# A nanobody against the edge of GreB

How do you grip a protein surface where acids, a base and greasy side chains sit side by side? A charge that suits one neighbour may repel the next, and a hydrophobic group that covers one patch may deprive another of water. That is the problem posed by our site on GreB, a bacterial transcription elongation factor.

Here is the target: MGRWRPPAEKSTALITREGHARLKAELDELWRIKRPEVVKALAAAAAEGDRSENAEYTYRKKQLGEIDRRVRYLSKRLEQLRVVDAAPTDPEAVFFGAWVELENAATGELQRYRIVGPDETDAKRGFISIDSPLARAMLKKRVDDEFEASLPSGTTRFAIVEVRYGAGFGL

And here is the starting nanobody: EVQLVESGGGLVQAGGSLGLSCSASGLTSSIDIMGWYRQAPGKQREFVARIRSSGKINYADTVKGRFTISRDNAKNTVYLQMNSLKPEDTAVYYCSSFDYDGTEYWGQGTLVTVSS

In silico complex, binder last:
Amino acid sequence: MGRWRPPAEKSTALITREGHARLKAELDELWRIKRPEVVKALAAAAAEGDRSENAEYTYRKKQLGEIDRRVRYLSKRLEQLRVVDAAPTDPEAVFFGAWVELENAATGELQRYRIVGPDETDAKRGFISIDSPLARAMLKKRVDDEFEASLPSGTTRFAIVEVRYGAGFGL
Amino acid sequence: EVQLVESGGGLVQAGGSLGLSCSASGLTSSIDIMGWYRQAPGKQREFVARIRSSGKINYADTVKGRFTISRDNAKNTVYLQMNSLKPEDTAVYYCSSFDYDGTEYWGQGTLVTVSS
């Protein structure tokens, strides 16, 4: 009896040029390098005896399954993704690809983010998904606008103090 | 490893003045923003002043006209001149910086005590 799943929620199919290139490189590495290595290791583990009780075989089979799921996902997703590279007509408003500087209204502390596609988020670099609560709260708002965002730490009020496109806040 | 080191804190009588400085070392990229925050016992940390590489300055309303921020970009140093000090200015003062890629650094803080 087959397992029914609800349809996957749509995630925004926008990506930066940098992020698109990274996904293509990940797909290539998985297919050309990692998958062959795992297949070889799985075959070696299978040759050692009872497959159902071999921990190395079980681990490598799981690993291969994870690689194959990721390869299928990336292949399909890269066909769907649209690269957004141009700055918008109104560069003071927050759209996809915006670098934003926010001020916490209570403390005055600054935070910097970039709004990117869901496939290229990076917490260390401040890259947040366009689908995230924080990004959704500030989309289409402008420099000097205020907004509230519901974060895991609670509701926080922000002011948008700067918006940039392209290379960001760089020199 | 980037380090921000504050100096100049101490005890001062109300109405007096005190100058703080903060030097950044260990930098791998240019600093865009340098600033000062403060935290009194039992209170939330609050913004005091900031200065951007462009020279743009912002002050908290509670310190406007009494405090002056400046920076020396060649030395990667920010200064806070505090005049007409009040007991309410008593706090640990923290230096902060943002480099151009958005990385934030904080100093360890320097205590300023304003007695009546």
């Amino acid at each position: 009896m087959g397992r029914w799943r609800p349809p996957a929620e749509k995630s925004t199919a926008l990506i930066t040029r940098e992020g698109h290139a990274r996904l293509k490189a990940e797909l290539d590495e998985l297919w050309r390098i990692k998958r062959p290595e795992v297949v070889k290791a799985l075959a070696a583990a299978a040759a050692e005896g009872d497959r159902s009780e071999n921990a190395e075989y079980t681990y490598r089979k799981k690993q291969l399954g994870e690689i194959d799921r990721r390869v299928r996902y990336l292949s399909k997703r890269l066909e769907q993704l649209r690269v957004v590279d141009a700055a918008p007509t109104d560069p003071e408003a927050v759209f996809f690809g915006a670098w934003v500087e926010l001020e916490n209204a209570a403390t005055g502390e600054l935070q910097r983010y970039r709004i990117v596609g869901p496939d290229e988020t990076d917490a260390k670099r401040g890259f947040i998904s366009i689908d995230s609560p924080l990004a959704r709260a500030m989309l289409k708002k402008r420099v000097d606008d205020e907004f509230e965002a519901s974060l895991p730490s609670g509701t926080t009020r922000f002011a948008i103090v700067e918006v940039r496109y392209g290379a960001g806040f760089g020199l | 490893e980037v380090q921000l080191v504050e100096s100049g804190g101490g005890l001062v009588q109300a109405g007096g003045s005190l100058g703080l400085s903060c030097s950044a070392s260990g930098l791998t990229s240019s600093i865009d923003i340098m600033g000062w925050y403060r935290q009194a016992p039992g209170k939330q940390r609050e913004f005091v002043a900031r200065i951007r590489s462009s020279g743009k300055i912002n002050y908290a309303d509670t310190v406007k006209g009494r405090f002056t921020i400046s920076r020396d970009n060649a030395k990667n140093t920010v200064y806070l001149q505090m005049n007409s000090l009040k007991p309410e200015d008593t706090a640990v003062y923290y230096c902060s910086s943002f480099d151009y890629d958005g990385t934030e650094y904080w100093g360890q803080g320097t205590l300023v005590t304003v007695s009546s």

Numbering runs sequentially along each chain, with no antibody scheme. All the structures and binding changes we discuss come from computation, and none from the bench.

The target offers strands carrying E101, E103, G108 through R112, and E162, with loops supplying T107 and F169 through L171. The nanobody meets the charges with D32 in CDR1 and R50 and R52 in CDR2, while F98 and Y100 in CDR3 provide packing. Its framework lies along target T107 through E109. Each trial edits the incumbent, the best design so far.

## D32Q/Y100H

We begin with D32Q/Y100H, which is predicted to weaken binding sharply. In the incumbent, binder D32 forms a salt bridge with target R112, and binder Y100 rests against target F169, G170 and L171. Glutamine removes the charge, and histidine offers a smaller, more polar ring. The variant has no reliable pose, and we cannot divide the blame.

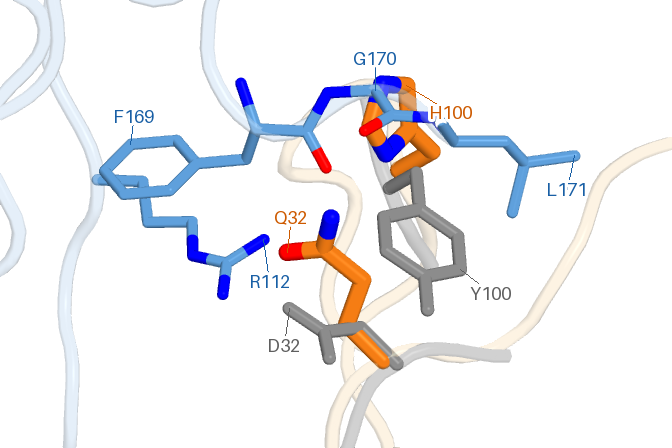
D32Q/Y100H is overlaid on the earlier pose near R112 and F169 through L171, with old side chains gray, new ones orange and target residues blue. Dashes in these pictures mark polar contacts in a single prediction; the text counts only contacts that most of the models share.

## F98E/Y100T

With F98E/Y100T, the prediction is much weaker binding. Binder F98 packs against target L110 and R112, so glutamate puts a charge beside a leucine, while threonine strips the ring from position 100. Lost hydrophobic cover is a plausible cause, but there is no dependable complex to inspect.

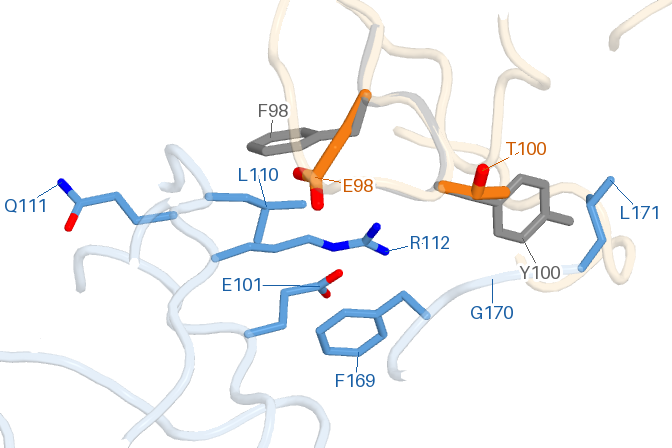
F98E/Y100T is placed on the earlier pose, with target E101, L110 through R112 and F169 through L171.

## R52K/Y100N

R52K/Y100N is also expected to weaken binding greatly. Binder R52 bridges target E101 and E162, despite the like charge of target R112 nearby. Lysine keeps the charge but lacks arginine's broad, flat hydrogen-bonding group. Asparagine at 100 changes the loop packing too, so either edit could explain why the pose becomes uncertain.

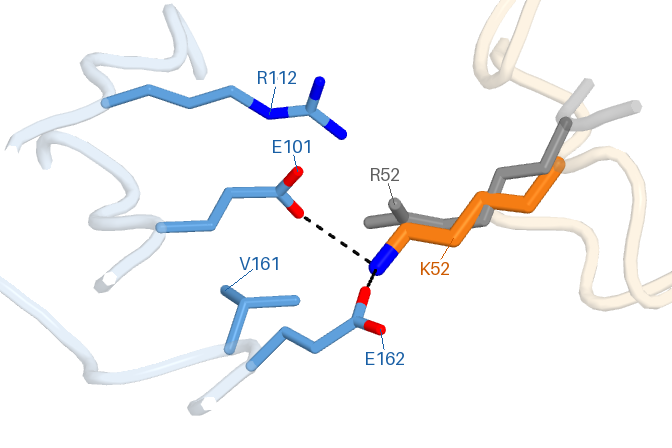
The R52K edit is shown with target E101, R112, V161 and E162.

## D32L/G102N

Next comes D32L/G102N, and predicted binding falls steeply. Leucine cannot replace the salt bridge from binder D32 to target R112. Binder G102 only grazes that arginine, though replacing a glycine can restrict a loop's shape. No convincing pose emerges, and the starting design remains the incumbent.

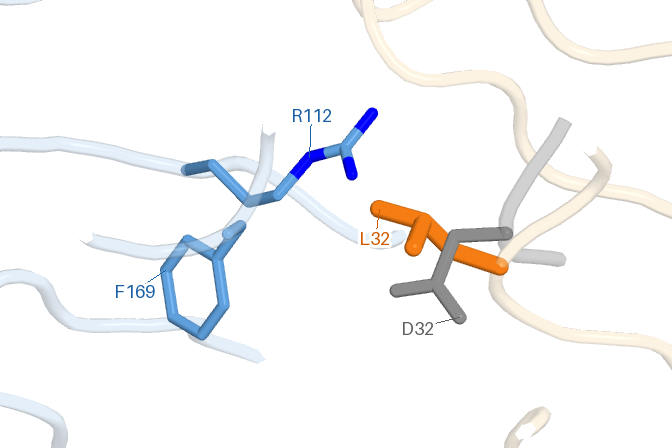
The D32L edit is shown with target R112 and F169.

## D99T/E104T

D99T/E104T is predicted to strengthen binding. Binder D99 has a backbone hydrogen bond to target R112, whereas T99 hardly reaches it. Binder position 104 just brushes target L110 before and after, and binder F47 loses its packing on target G108. These contacts do not explain the gain. Perhaps shedding negative charge helps against an acidic surface, though neither edit is tested alone. We carry both into the new incumbent.

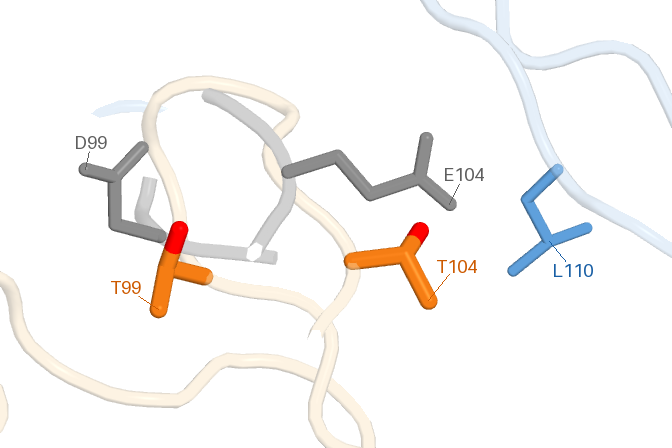
D99T/E104T is shown with target L110.

## R50L

R50L alone brings a large predicted weakening of binding. Binder R50 forms a salt bridge with target E103, hydrogen-bonds to the backbone of G108 and packs against L110. Leucine could offer packing but neither polar interaction, which probably explains why the nanobody no longer docks convincingly.

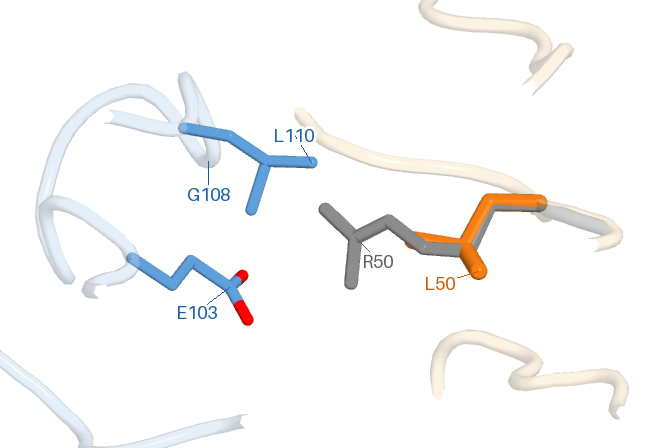
R50L is overlaid on the earlier pose beside target E103, G108 and L110.

## Y100V

Y100V leaves predicted binding essentially unchanged. The tyrosine's packing against target F169 through L171 disappears, and V100 makes a backbone hydrogen bond to target R112. One may offset the other. The ring seems dispensable here, so we should hesitate to blame its loss for the earlier paired results. With no gain, the incumbent keeps Y100.

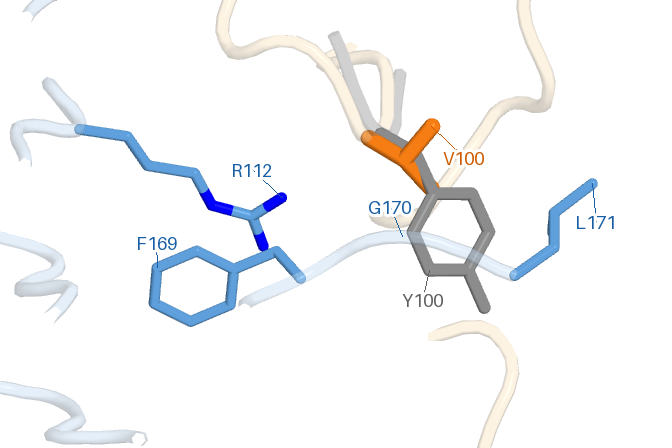
Y100V is shown with target R112, F169, G170 and L171.

## R50K/K56R

For R50K/K56R, binding is predicted to weaken severely. Binder K56 has no persistent target contact, so suspicion falls on position 50, although the pair cannot prove it. Lysine may be unable to engage target E103 and the G108 backbone together as arginine does. The variant yields no trustworthy pose.

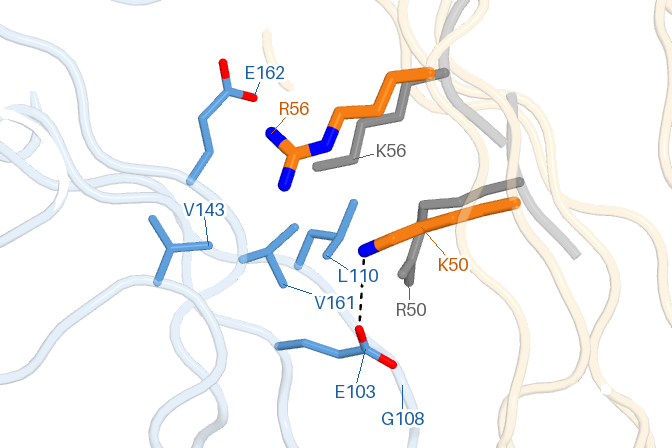
R50K/K56R is shown with target E103, G108, L110, V143, V161 and E162.

## S30F/D32P

A large loss of predicted binding follows S30F/D32P. Binder S30 scarcely meets target L171, and phenylalanine adds considerable bulk there. Proline at 32 gives up the charge that pairs with target R112 and constrains the CDR1 backbone. Any of these could leave the complex as ill-defined as it is.

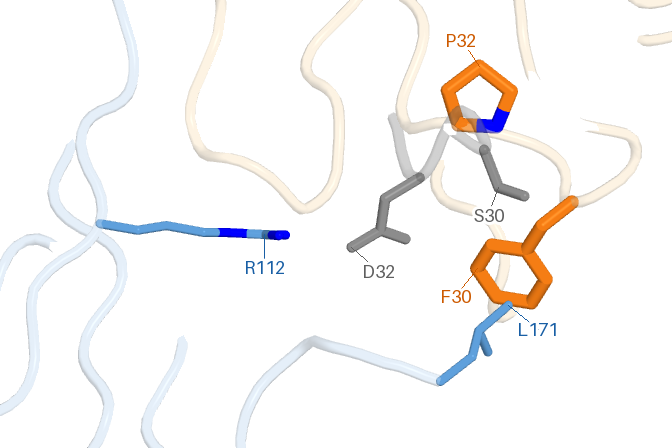
S30F/D32P is laid over the earlier pose near target R112 and L171.

## F98R

F98R is predicted to weaken binding drastically. The binder's phenylalanine lies against target L110 and R112, and arginine would bring a positive charge to that leucine and that like-charged neighbour. No firm pose remains to check, but together with the glutamate variant, this suggests that position 98 should stay nonpolar.

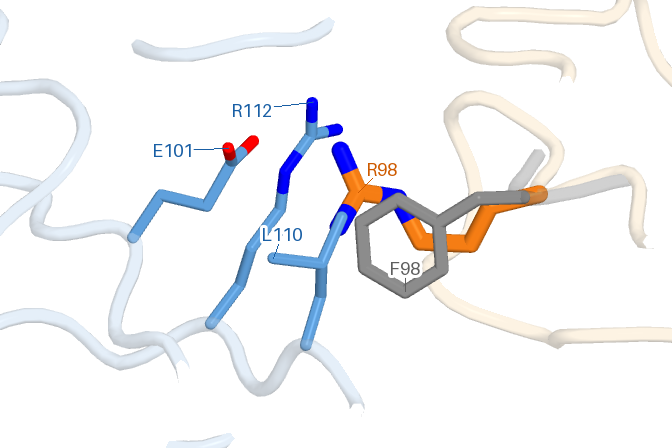
F98R is superimposed on the earlier pose with target E101, L110 and R112.

## R52F/Y100V

Combine R52F with Y100V, and the computed binding is far weaker. Y100V alone makes little difference in this same incumbent, which points to R52F. Phenylalanine cannot form the salt bridges from binder R52 to target E101 and E162. Losing them likely costs more than relieving the repulsion from target R112 saves, and the docking becomes unreliable.

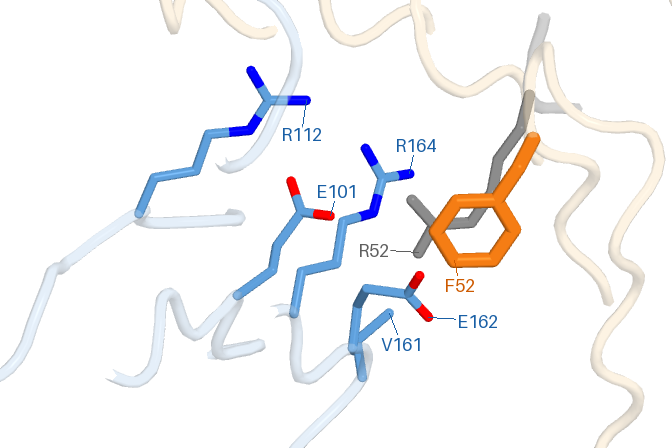
The R52F edit is shown with target E101, R112, V161, E162 and R164.

## R50T

R50T, too, is expected to weaken binding by a wide margin, leaving no credible pose. Threonine can hydrogen-bond, but it is neutral and probably too short to span target E103, G108 and L110. Taken with leucine and lysine, it suggests that binder position 50 needs arginine's charge, reach and shape together.

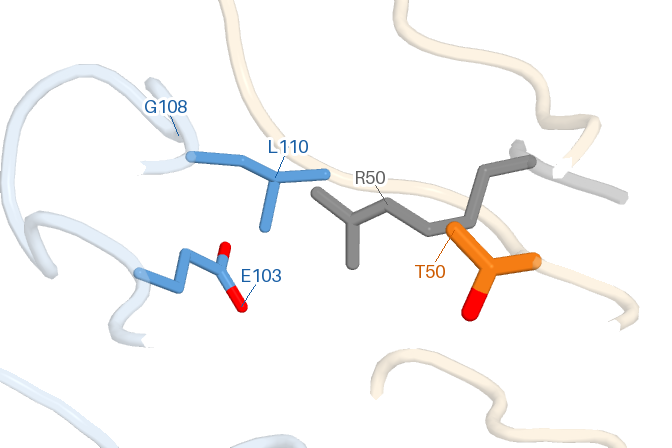
R50T is shown with target E103, G108 and L110.

## F98L

The prediction for F98L is stronger binding. Binder L98 packs against target L110 and R112, just as phenylalanine does, so the contacts do not reveal the source of the gain. We can infer that a nonpolar side chain serves here without being aromatic. L98 joins T99 and T104 in the incumbent.

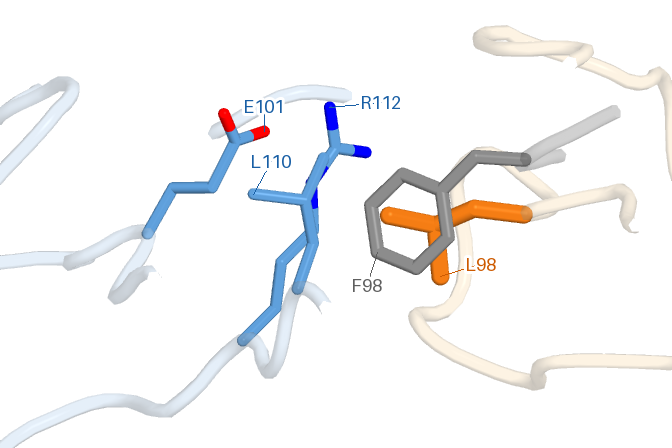
F98L is shown with target E101, L110 and R112.

## D32N/T104R

D32N/T104R weakens predicted binding heavily, and the pose is again in doubt. Asparagine nearly matches binder D32 in shape but cannot form its salt bridge with target R112. Arginine at 104 adds bulk and charge where threonine only skims target L110. Every replacement of D32 has now fared badly, though always alongside another edit.

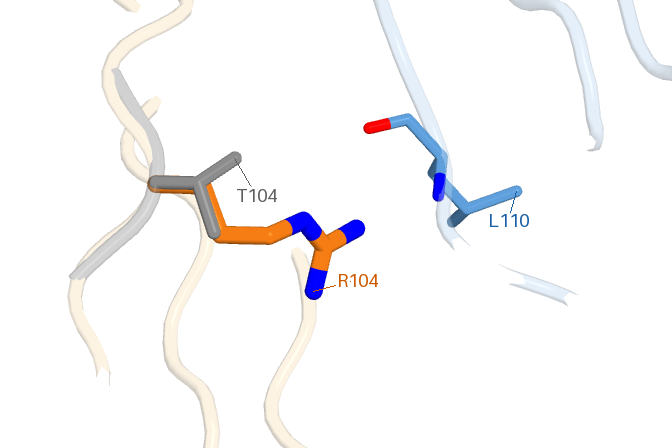
The T104R edit is overlaid on the earlier pose beside target L110.

## T28V/L98F

T28V/L98F is predicted to strengthen binding, and it becomes the incumbent. The restored binder F98 packs against target Q111 as well as L110 and R112, and binder Y100 gains a backbone hydrogen bond to R112. Binder position 28 makes no lasting contact as either threonine or valine.

Notice that this design differs from the D99T/E104T incumbent only by T28V, yet surpasses the leucine variant that displaced it. V28 therefore appears to help indirectly, perhaps by shaping CDR1. We cannot say whether leucine or phenylalanine at 98 suits it better.

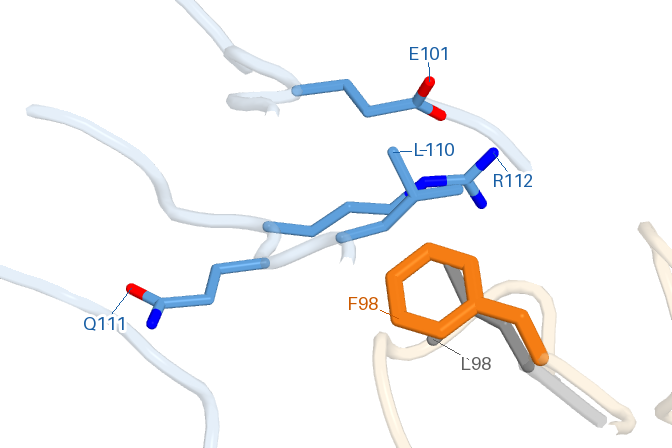
The L98F edit is shown with target E101, L110, Q111 and R112.

## The resulting design

The best design overall carries T28V/D99T/E104T: EVQLVESGGGLVQAGGSLGLSCSASGLVSSIDIMGWYRQAPGKQREFVARIRSSGKINYADTVKGRFTISRDNAKNTVYLQMNSLKPEDTAVYYCSSFTYDGTTYWGQGTLVTVSS

It is predicted to bind far more strongly than the start, with a confidently modelled interface. In it, binder R45 forms a salt bridge with target E109, and binder F47 again packs against target G108.

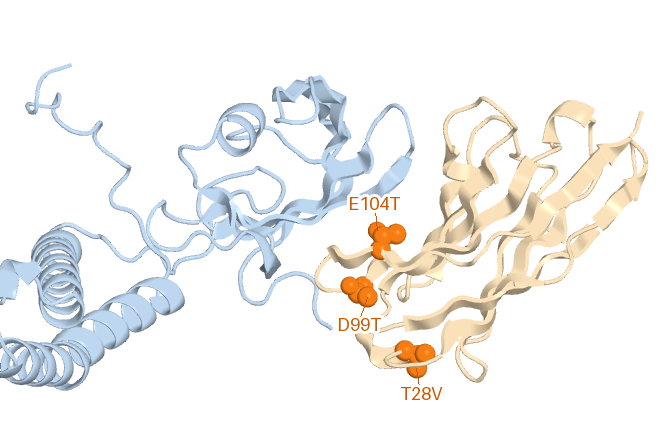
The whole final complex has the target in pale blue, the binder in pale orange and the side chains that differ from the start as orange spheres.

## What this target wants

The predictions favor arginine at binder position 50, facing target E103, G108 and L110, and at 52, facing target E101 and E162. They also favor aspartate at binder 32 opposite target R112, though that evidence comes from paired edits. Binder position 98 needs a nonpolar side chain, phenylalanine or leucine, over target L110 and R112. Position 100 accepts tyrosine or valine.

Framework residues Y37, Q44, R45, F47 and W106 hold target T107 through E109 in the model, but no trial tests them. At the margins, the predictions favor valine at binder 28 and the threonine pair at 99 and 104.

What they advise against is putting a charge at binder 98, neutralizing 32, 50 or 52, or assuming that lysine can stand in for the interface arginines.